# Designing a minibinder against VapC

VapC is a bacterial ribonuclease, the toxin of a toxin–antitoxin pair. The site considered here is a largely helical surface that mixes hydrophobic and charged side chains, and the binder is a 75-residue helical protein.

Target sequence: MNVLVDTSVWVGHFKQRNERLAALLEDGRVVCHPYVVTEVACGTPPNRRAIIAMLAELESGPLATPDEILELIERRGLYGRGCGFVDMSLLASALLSDQTLIWTLDKRLESVAAGLNRAYRAALHS

Starting binder: SFSDFASTLAEKIRELFFIVKKKKPSIKKAFRRLQVRFLLIAIHSTKDQEEEDKKKFESLFDQMLALVKSALDDN

Computed backbone of the complex, before any changes:
């Protein structure tokens, strides 16, 4: 069971250590994504160049094509739920993977992922 | 600067990992654990810990080099 970690969780970890994320990283359970790395790069992470380089080297989920994302939106009725292009790309990435869950702090993405049985729900105490 | 040191070392680690992926996939998991330790330190390093963290980075890189060297010697 792998966990695709959304940008919101990474940014939270940069501000205050998230012990659950650290444990998942050490267990080899974390999957990244090119769009998550890109969104992190738009900000000011600590040791920015090193962090971007290291995140880019993590195991990455598949990058769905625009056609695959369009098909997913239609087949699963994902339109009109407040999720954008990056969110849909992450959902598609998780669904193309065998057993990948999405960990996000965005309530809209979390709700959609839960409806697809792909939401990772970290414990309040890690 | 400390940030430049971390960035330069991250580039060297990337080059080593390319060799690992291409030539010695059997050590990939062990190498990734060292990469994760580097990443976690780089995220939360503070100015009053920079000398200690620099020593940790150097030790991690030495362990990565030893791992790759041992694997190459075994073919």

All structures and effects described here are computed, and none has been confirmed by experiment. Each mutant is built on and compared with the reference, the best design up to that point.

## The face between binder helices 1 and 2

Q: In binder helix 2, Lys28 and Arg32 form salt bridges with target Glu59, and Arg32 also touches Leu58 and hydrogen-bonds to the Glu57 backbone. Is Lys28Arg/Arg32Asn predicted to improve on the starting design?

A: No, the two are roughly equal. Neither new residue holds a steady contact, but binder Phe17 and Gln35 pick up contacts with target Glu57. The original salt bridges seem dispensable, perhaps because water competes well for such charges.

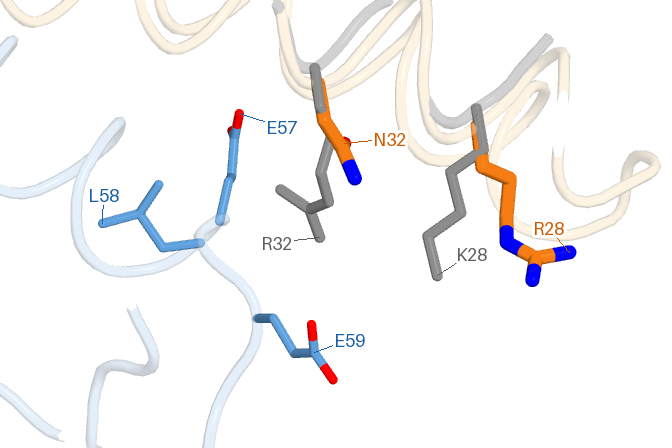
Lys28Arg/Arg32Asn near target Glu57, Leu58 and Glu59, with old side chains gray, new ones orange and target residues blue. Throughout, dashed lines are the polar contacts of just the one model drawn; some don't hold up in repeat predictions, and the text doesn't count them.

Q: Binder Ile13, in helix 1, grazes target Met54. How does Ile13Leu fare against the reference in the prediction?

A: It fares far worse. Leucine makes no steady target contact, and binder Gln35 loses its hold on Met54. Moving the side chain's branch point may disturb local packing, but these small contact changes do not explain so large a drop.

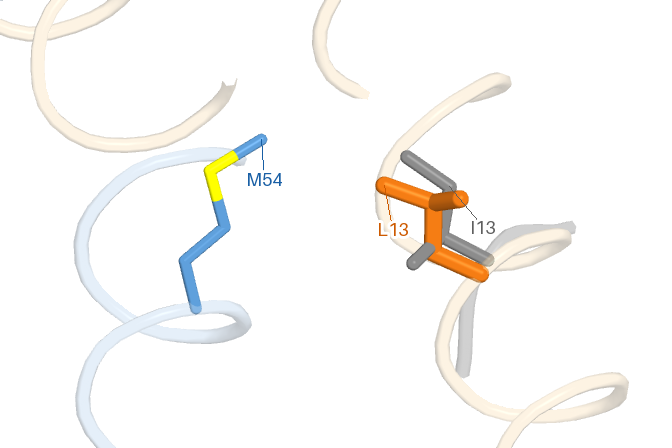
Ile13Leu beside target Met54.

Q: Binder Leu40, in helix 2, rests against target Ala22 and Glu26. Would you estimate that Leu40Phe improves, impairs or maintains binding?

A: It likely impairs binding severely, and the binder can no longer be placed reliably on the target. A plausible reading is that this spot accommodates leucine but lacks room for a rigid aromatic ring.

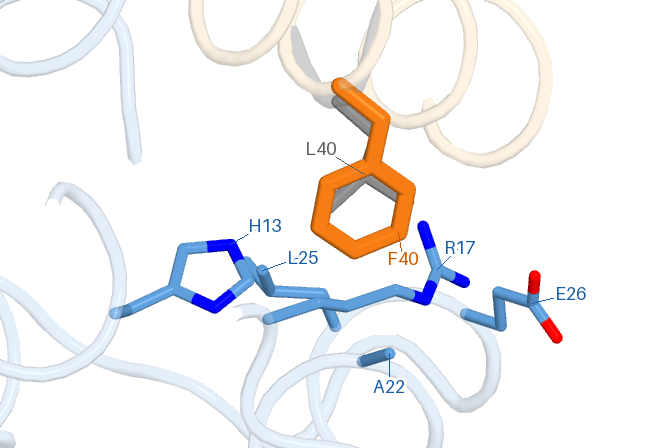
Leu40Phe with target His13, Arg17, Ala22, Leu25 and Glu26.

Q: Next door, binder Leu39 lies against target Met54 and Leu55. Is Leu39Ala positive, negative or null for predicted affinity?

A: Strongly negative, most likely, with no dependable model of the complex. Alanine's methyl group probably cannot cover the hydrophobic surface that leucine buries.

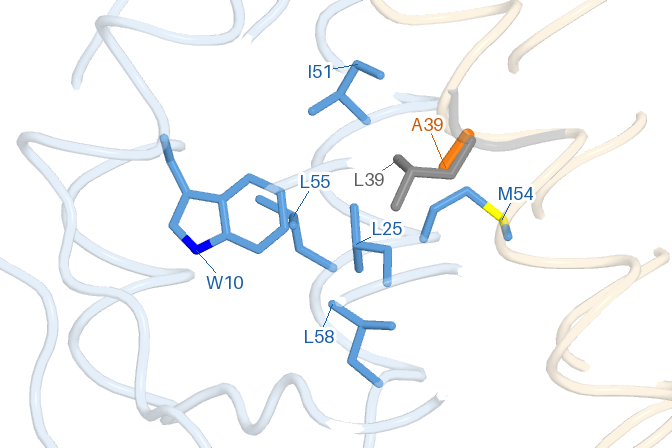
Leu39Ala amid target Trp10, Leu25, Ile51, Met54, Leu55 and Leu58.

## Helix 1 and the binder's periphery

Q: Binder Glu11, in helix 1, forms a salt bridge with target Arg49. What do you predict Glu11Val does to target engagement?

A: Probably nothing much. Valine cannot pair with arginine and finds no lasting contact of its own, which suggests that this bridge contributes little.

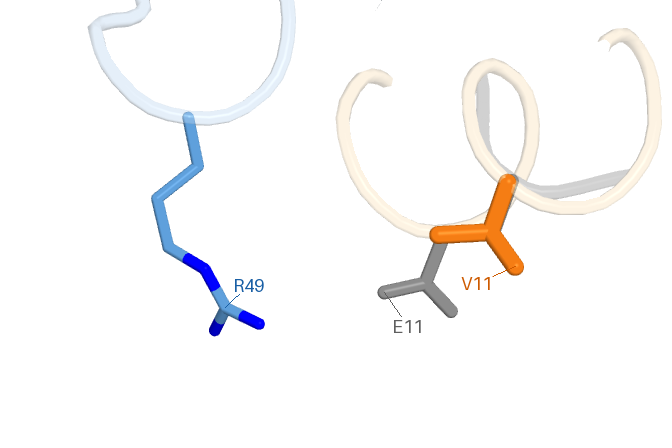
Glu11Val near target Arg49.

Q: One turn earlier, binder Ser7 brushes target Arg49 and Ala50. Say we introduce Ser7Asp: do we expect a gain, a loss or no real change in binding?

A: No real change is predicted. Aspartate leans against Arg49 and hydrogen-bonds to the Ala50 backbone, while binder Ala10 loses touch with target Met54. The cost of fitting a charged group here may cancel the value of its new contacts.

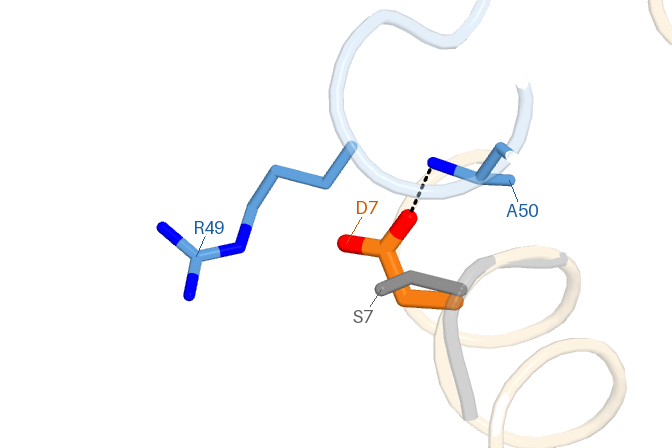
Ser7Asp beside target Arg49 and Ala50.

Q: Binder Ser59, in helix 3, has no regular contact with the target. Is Ser59Asp predicted to be an improvement?

A: No, it is about level with the reference. Aspartate makes no contact either, as expected for a position away from the interface.

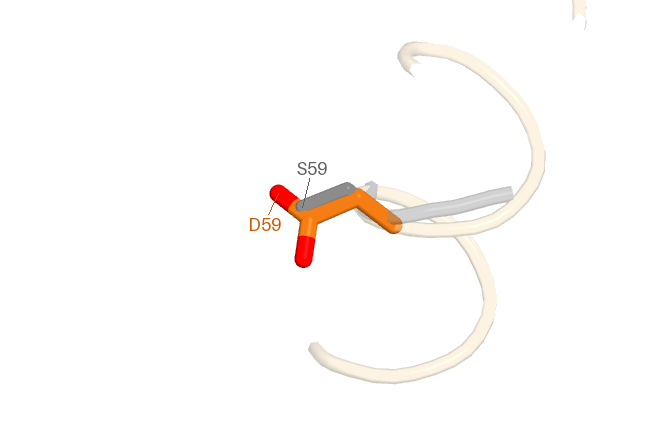
Ser59Asp, with no target residue close enough to be drawn.

Q: Glu11Asp shortens the binder side chain that pairs with target Arg49. How does this mutant fare in the model?

A: About equally. Aspartate keeps the salt bridge, and binder Ile13 settles against target Met54. Since valine does just as well, neither the charge nor the reach of position 11 appears decisive.

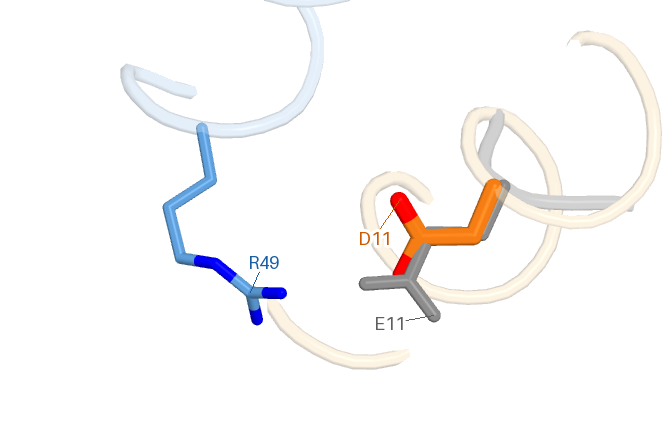
Glu11Asp near target Arg49.

Q: Binder Arg14, in helix 1, lies against target Glu57 and forms a salt bridge with it, while Leu40 meets target Ala22 and Glu26. What is the estimated effect of Arg14Phe/Leu40Phe on binding?

A: It likely impairs binding greatly, and no trustworthy arrangement of the two proteins emerges. Leu40Phe does the same alone, so this mutant cannot tell us whether position 14 tolerates phenylalanine.

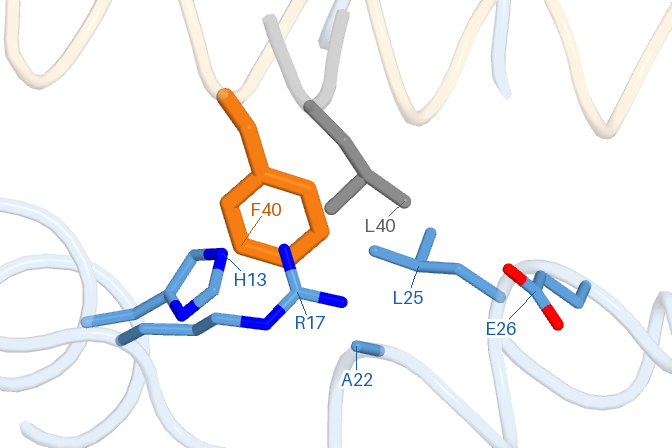
The Leu40Phe substitution of the double mutant, with target His13, Arg17, Ala22, Leu25 and Glu26.

Q: Binder Ala10, in helix 1, sits against target Ala50 and Met54. How would you rate Ala10Leu for predicted affinity?

A: Very negative, most likely. Leucine keeps both contacts and adds target Ala53, but in helix 2, binder Lys28 and Arg32 lose their bridges to target Glu59, and Arg32 leaves Leu58. The extra bulk may wedge the binder out of position. The lost bridges are probably a symptom, since Lys28Arg/Arg32Asn gives them up without penalty.

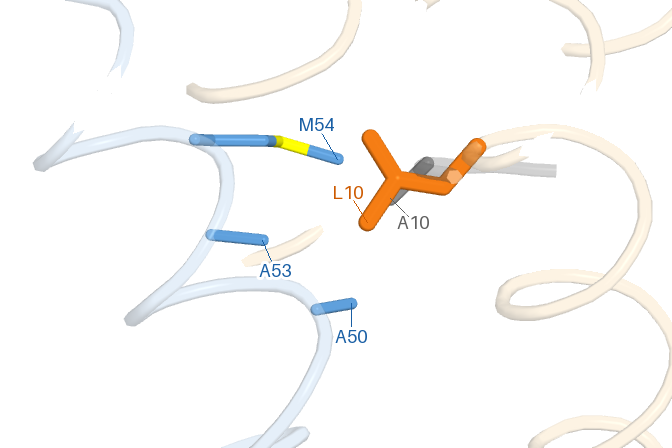
Ala10Leu against target Ala50, Ala53 and Met54.

Q: Binder Ala6, in helix 1, only skims target Ala50. What is the predicted consequence of Ala6Tyr for engagement?

A: Probably much weaker engagement. Tyrosine reaches target Asn47, and helix 2 shifts its contacts, with binder Ala42 meeting target Met54 and Gln35 leaving it. The stiff ring may change how the binder sits, although the contacts alone do not account for the loss.

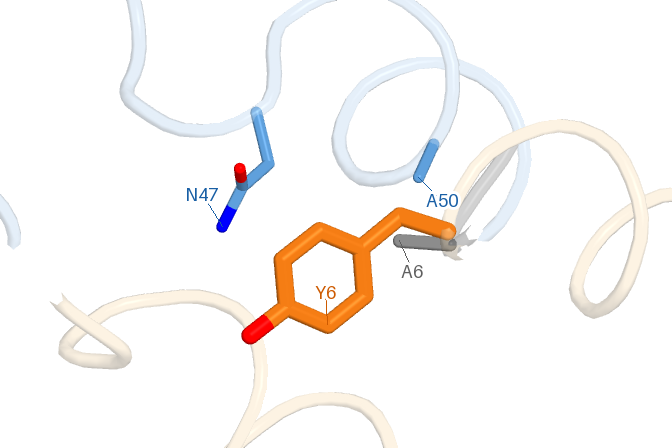
Ala6Tyr near target Asn47 and Ala50.

Q: Say we introduce Glu11Gln, replacing the binder's partner for target Arg49 with an uncharged look-alike. Is a gain, a loss or no real change in binding expected?

A: No real change is expected. Glutamine gives up the salt bridge and just brushes target Ala53. Valine, aspartate and glutamine all match glutamate here, so the position looks permissive.

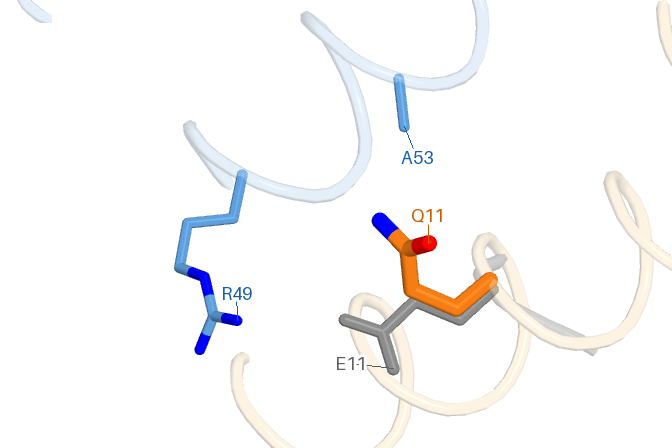
Glu11Gln with target Arg49 and Ala53.

## Helix 2 and the edges of the site

Q: Binder Arg33, in helix 2, makes glancing contact with target Glu26. Is Arg33Lys predicted to improve on the reference?

A: No, they are roughly equal. Lysine keeps the positive charge and the same light touch. Binder Arg14 loses its bridge to target Glu57 at no evident net cost.

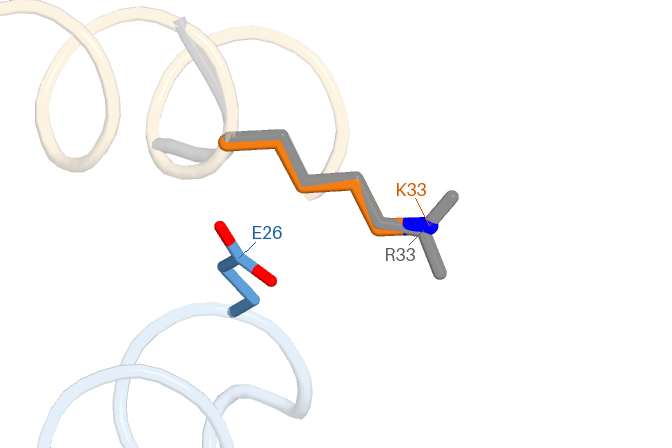
Arg33Lys near target Glu26.

Q: Binder Glu11 pairs with target Arg49, and Ile43, in helix 2, nestles against target His13, Phe14 and Ile51. How is Glu11Asp/Ile43Val predicted to fare?

A: About equally. Valine keeps the same partners, while Asp11 this time holds no steady contact, and binder Leu39 gains target Trp10 and Leu25. As Glu11Asp is neutral alone, position 43 seems to accept a slightly smaller branched hydrophobe.

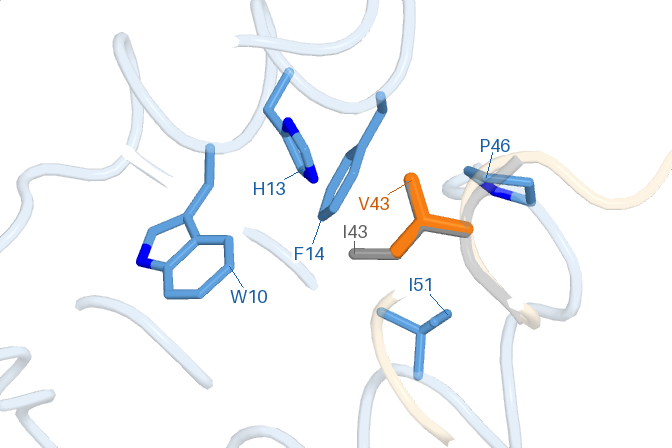
Ile43Val with target Trp10, His13, Phe14, Pro46 and Ile51.

Q: Binder Ala6 grazes target Ala50. Binder His44, in helix 2, touches target His13 and Arg17 and hydrogen-bonds to the His13 backbone. Do you estimate that Ala6Met/His44Asp improves, impairs or maintains binding?

A: It likely maintains binding. Methionine reaches target Asn47, and aspartate trades histidine's contacts for a salt bridge with Arg17. Flexible methionine may fit where tyrosine does not, though the two substitutions could also be offsetting each other.

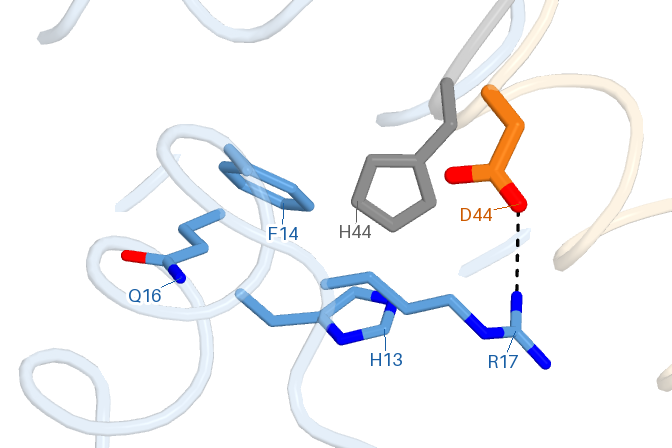
His44Asp with target His13, Phe14, Gln16 and Arg17.

## Facing target Arg49 through Glu57

Q: The reference is still the starting design, whose Ser7 lightly touches target Arg49 and Ala50. Is Ser7Gly positive, negative or null for predicted affinity?

A: Positive, most likely, and this mutant becomes the reference. Glycine itself still only brushes those residues. Along helix 1, however, binder Phe2 now meets target Asn47, Ile13 meets Met54 and Phe17 meets Glu57, while Ala10 and Gln35 ease away from Met54.

Glycine usually destabilizes a helix, but removing the side chain may let this one sit more comfortably against the target, something aspartate would not offer. That remains an inference, since each new contact also appears in a mutant that brings no gain.

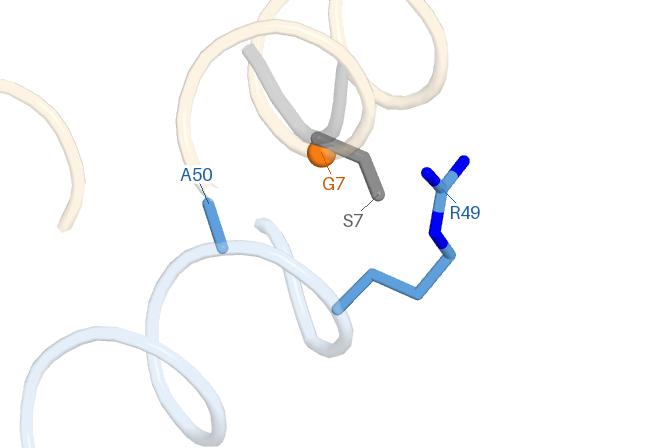
Ser7Gly beside target Arg49 and Ala50.

Q: In the new reference, binder Thr8 in helix 1 grazes target Arg49, and Gln35 in helix 2 grazes target Met54 and Glu57. What do you predict Thr8Asp/Gln35Met does to engagement?

A: Probably stronger engagement, and both substitutions are kept. Aspartate forms a salt bridge with Arg49, and methionine lies against Met54 and Glu57. Binder Phe38 gains target Ala50, Leu39 exchanges Leu55 for Trp10 and Ile51, and Lys21 loses its bridge to Glu57. A flexible hydrophobe plausibly suits the Met54 surface better than an amide, and an acid complements Arg49, but neither substitution is tested alone, so the credit cannot be divided.

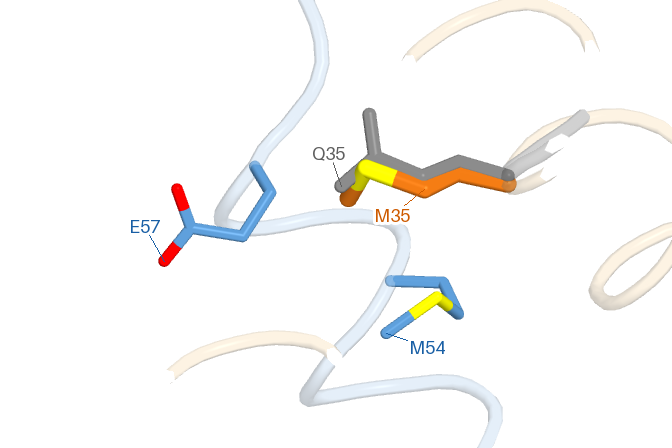
Gln35Met against target Met54 and Glu57.

## The assembled interface

The best design is Ser7Gly/Thr8Asp/Gln35Met. It is predicted to bind far better than the starting design, and its interface is modelled with confidence.

Final binder: SFSDFAGDLAEKIRELFFIVKKKKPSIKKAFRRLMVRFLLIAIHSTKDQEEEDKKKFESLFDQMLALVKSALDDN

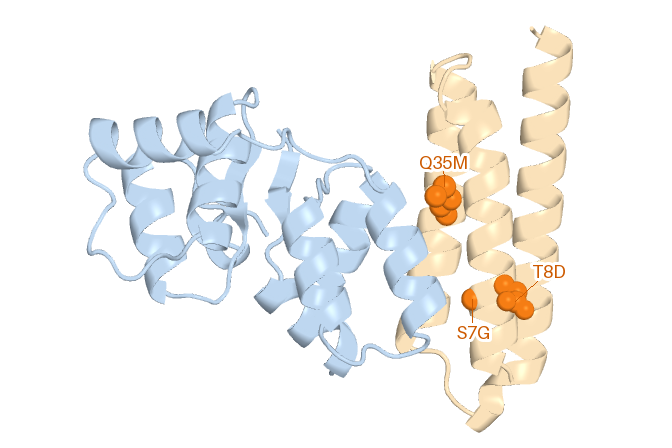
The whole final complex, with the target pale blue, the binder pale orange and side chains that differ from the start as orange spheres.

The predictions favor a closely fitted hydrophobic face on binder helix 2. Leu39 covers target Trp10, Ile51 and Met54, and Leu40 covers Ala22, Leu25 and Glu26. Both are best left as leucine, avoiding alanine at 39 and phenylalanine at 40. Position 43 suits isoleucine or valine against target His13, Phe14 and Ile51. Binder Val36 and Phe38 complete this face but are untested.

On helix 1, the predictions favor small residues opposite target Ala50, with glycine at 7 and alanine at 10, and they favor isoleucine at 13 beside target Met54. Leucine at 10 or 13 and tyrosine at 6 are choices to avoid. Aspartate at 8, facing target Arg49, and methionine at 35, facing Met54, are favored as a pair.

The polar positions 11, 28, 32, 33 and 44 appear to accept the substitutions tried, some only tested in pairs. Overall, this target's predicted preference is for a snug fit between the helices, with individual salt bridges at the rim mattering less.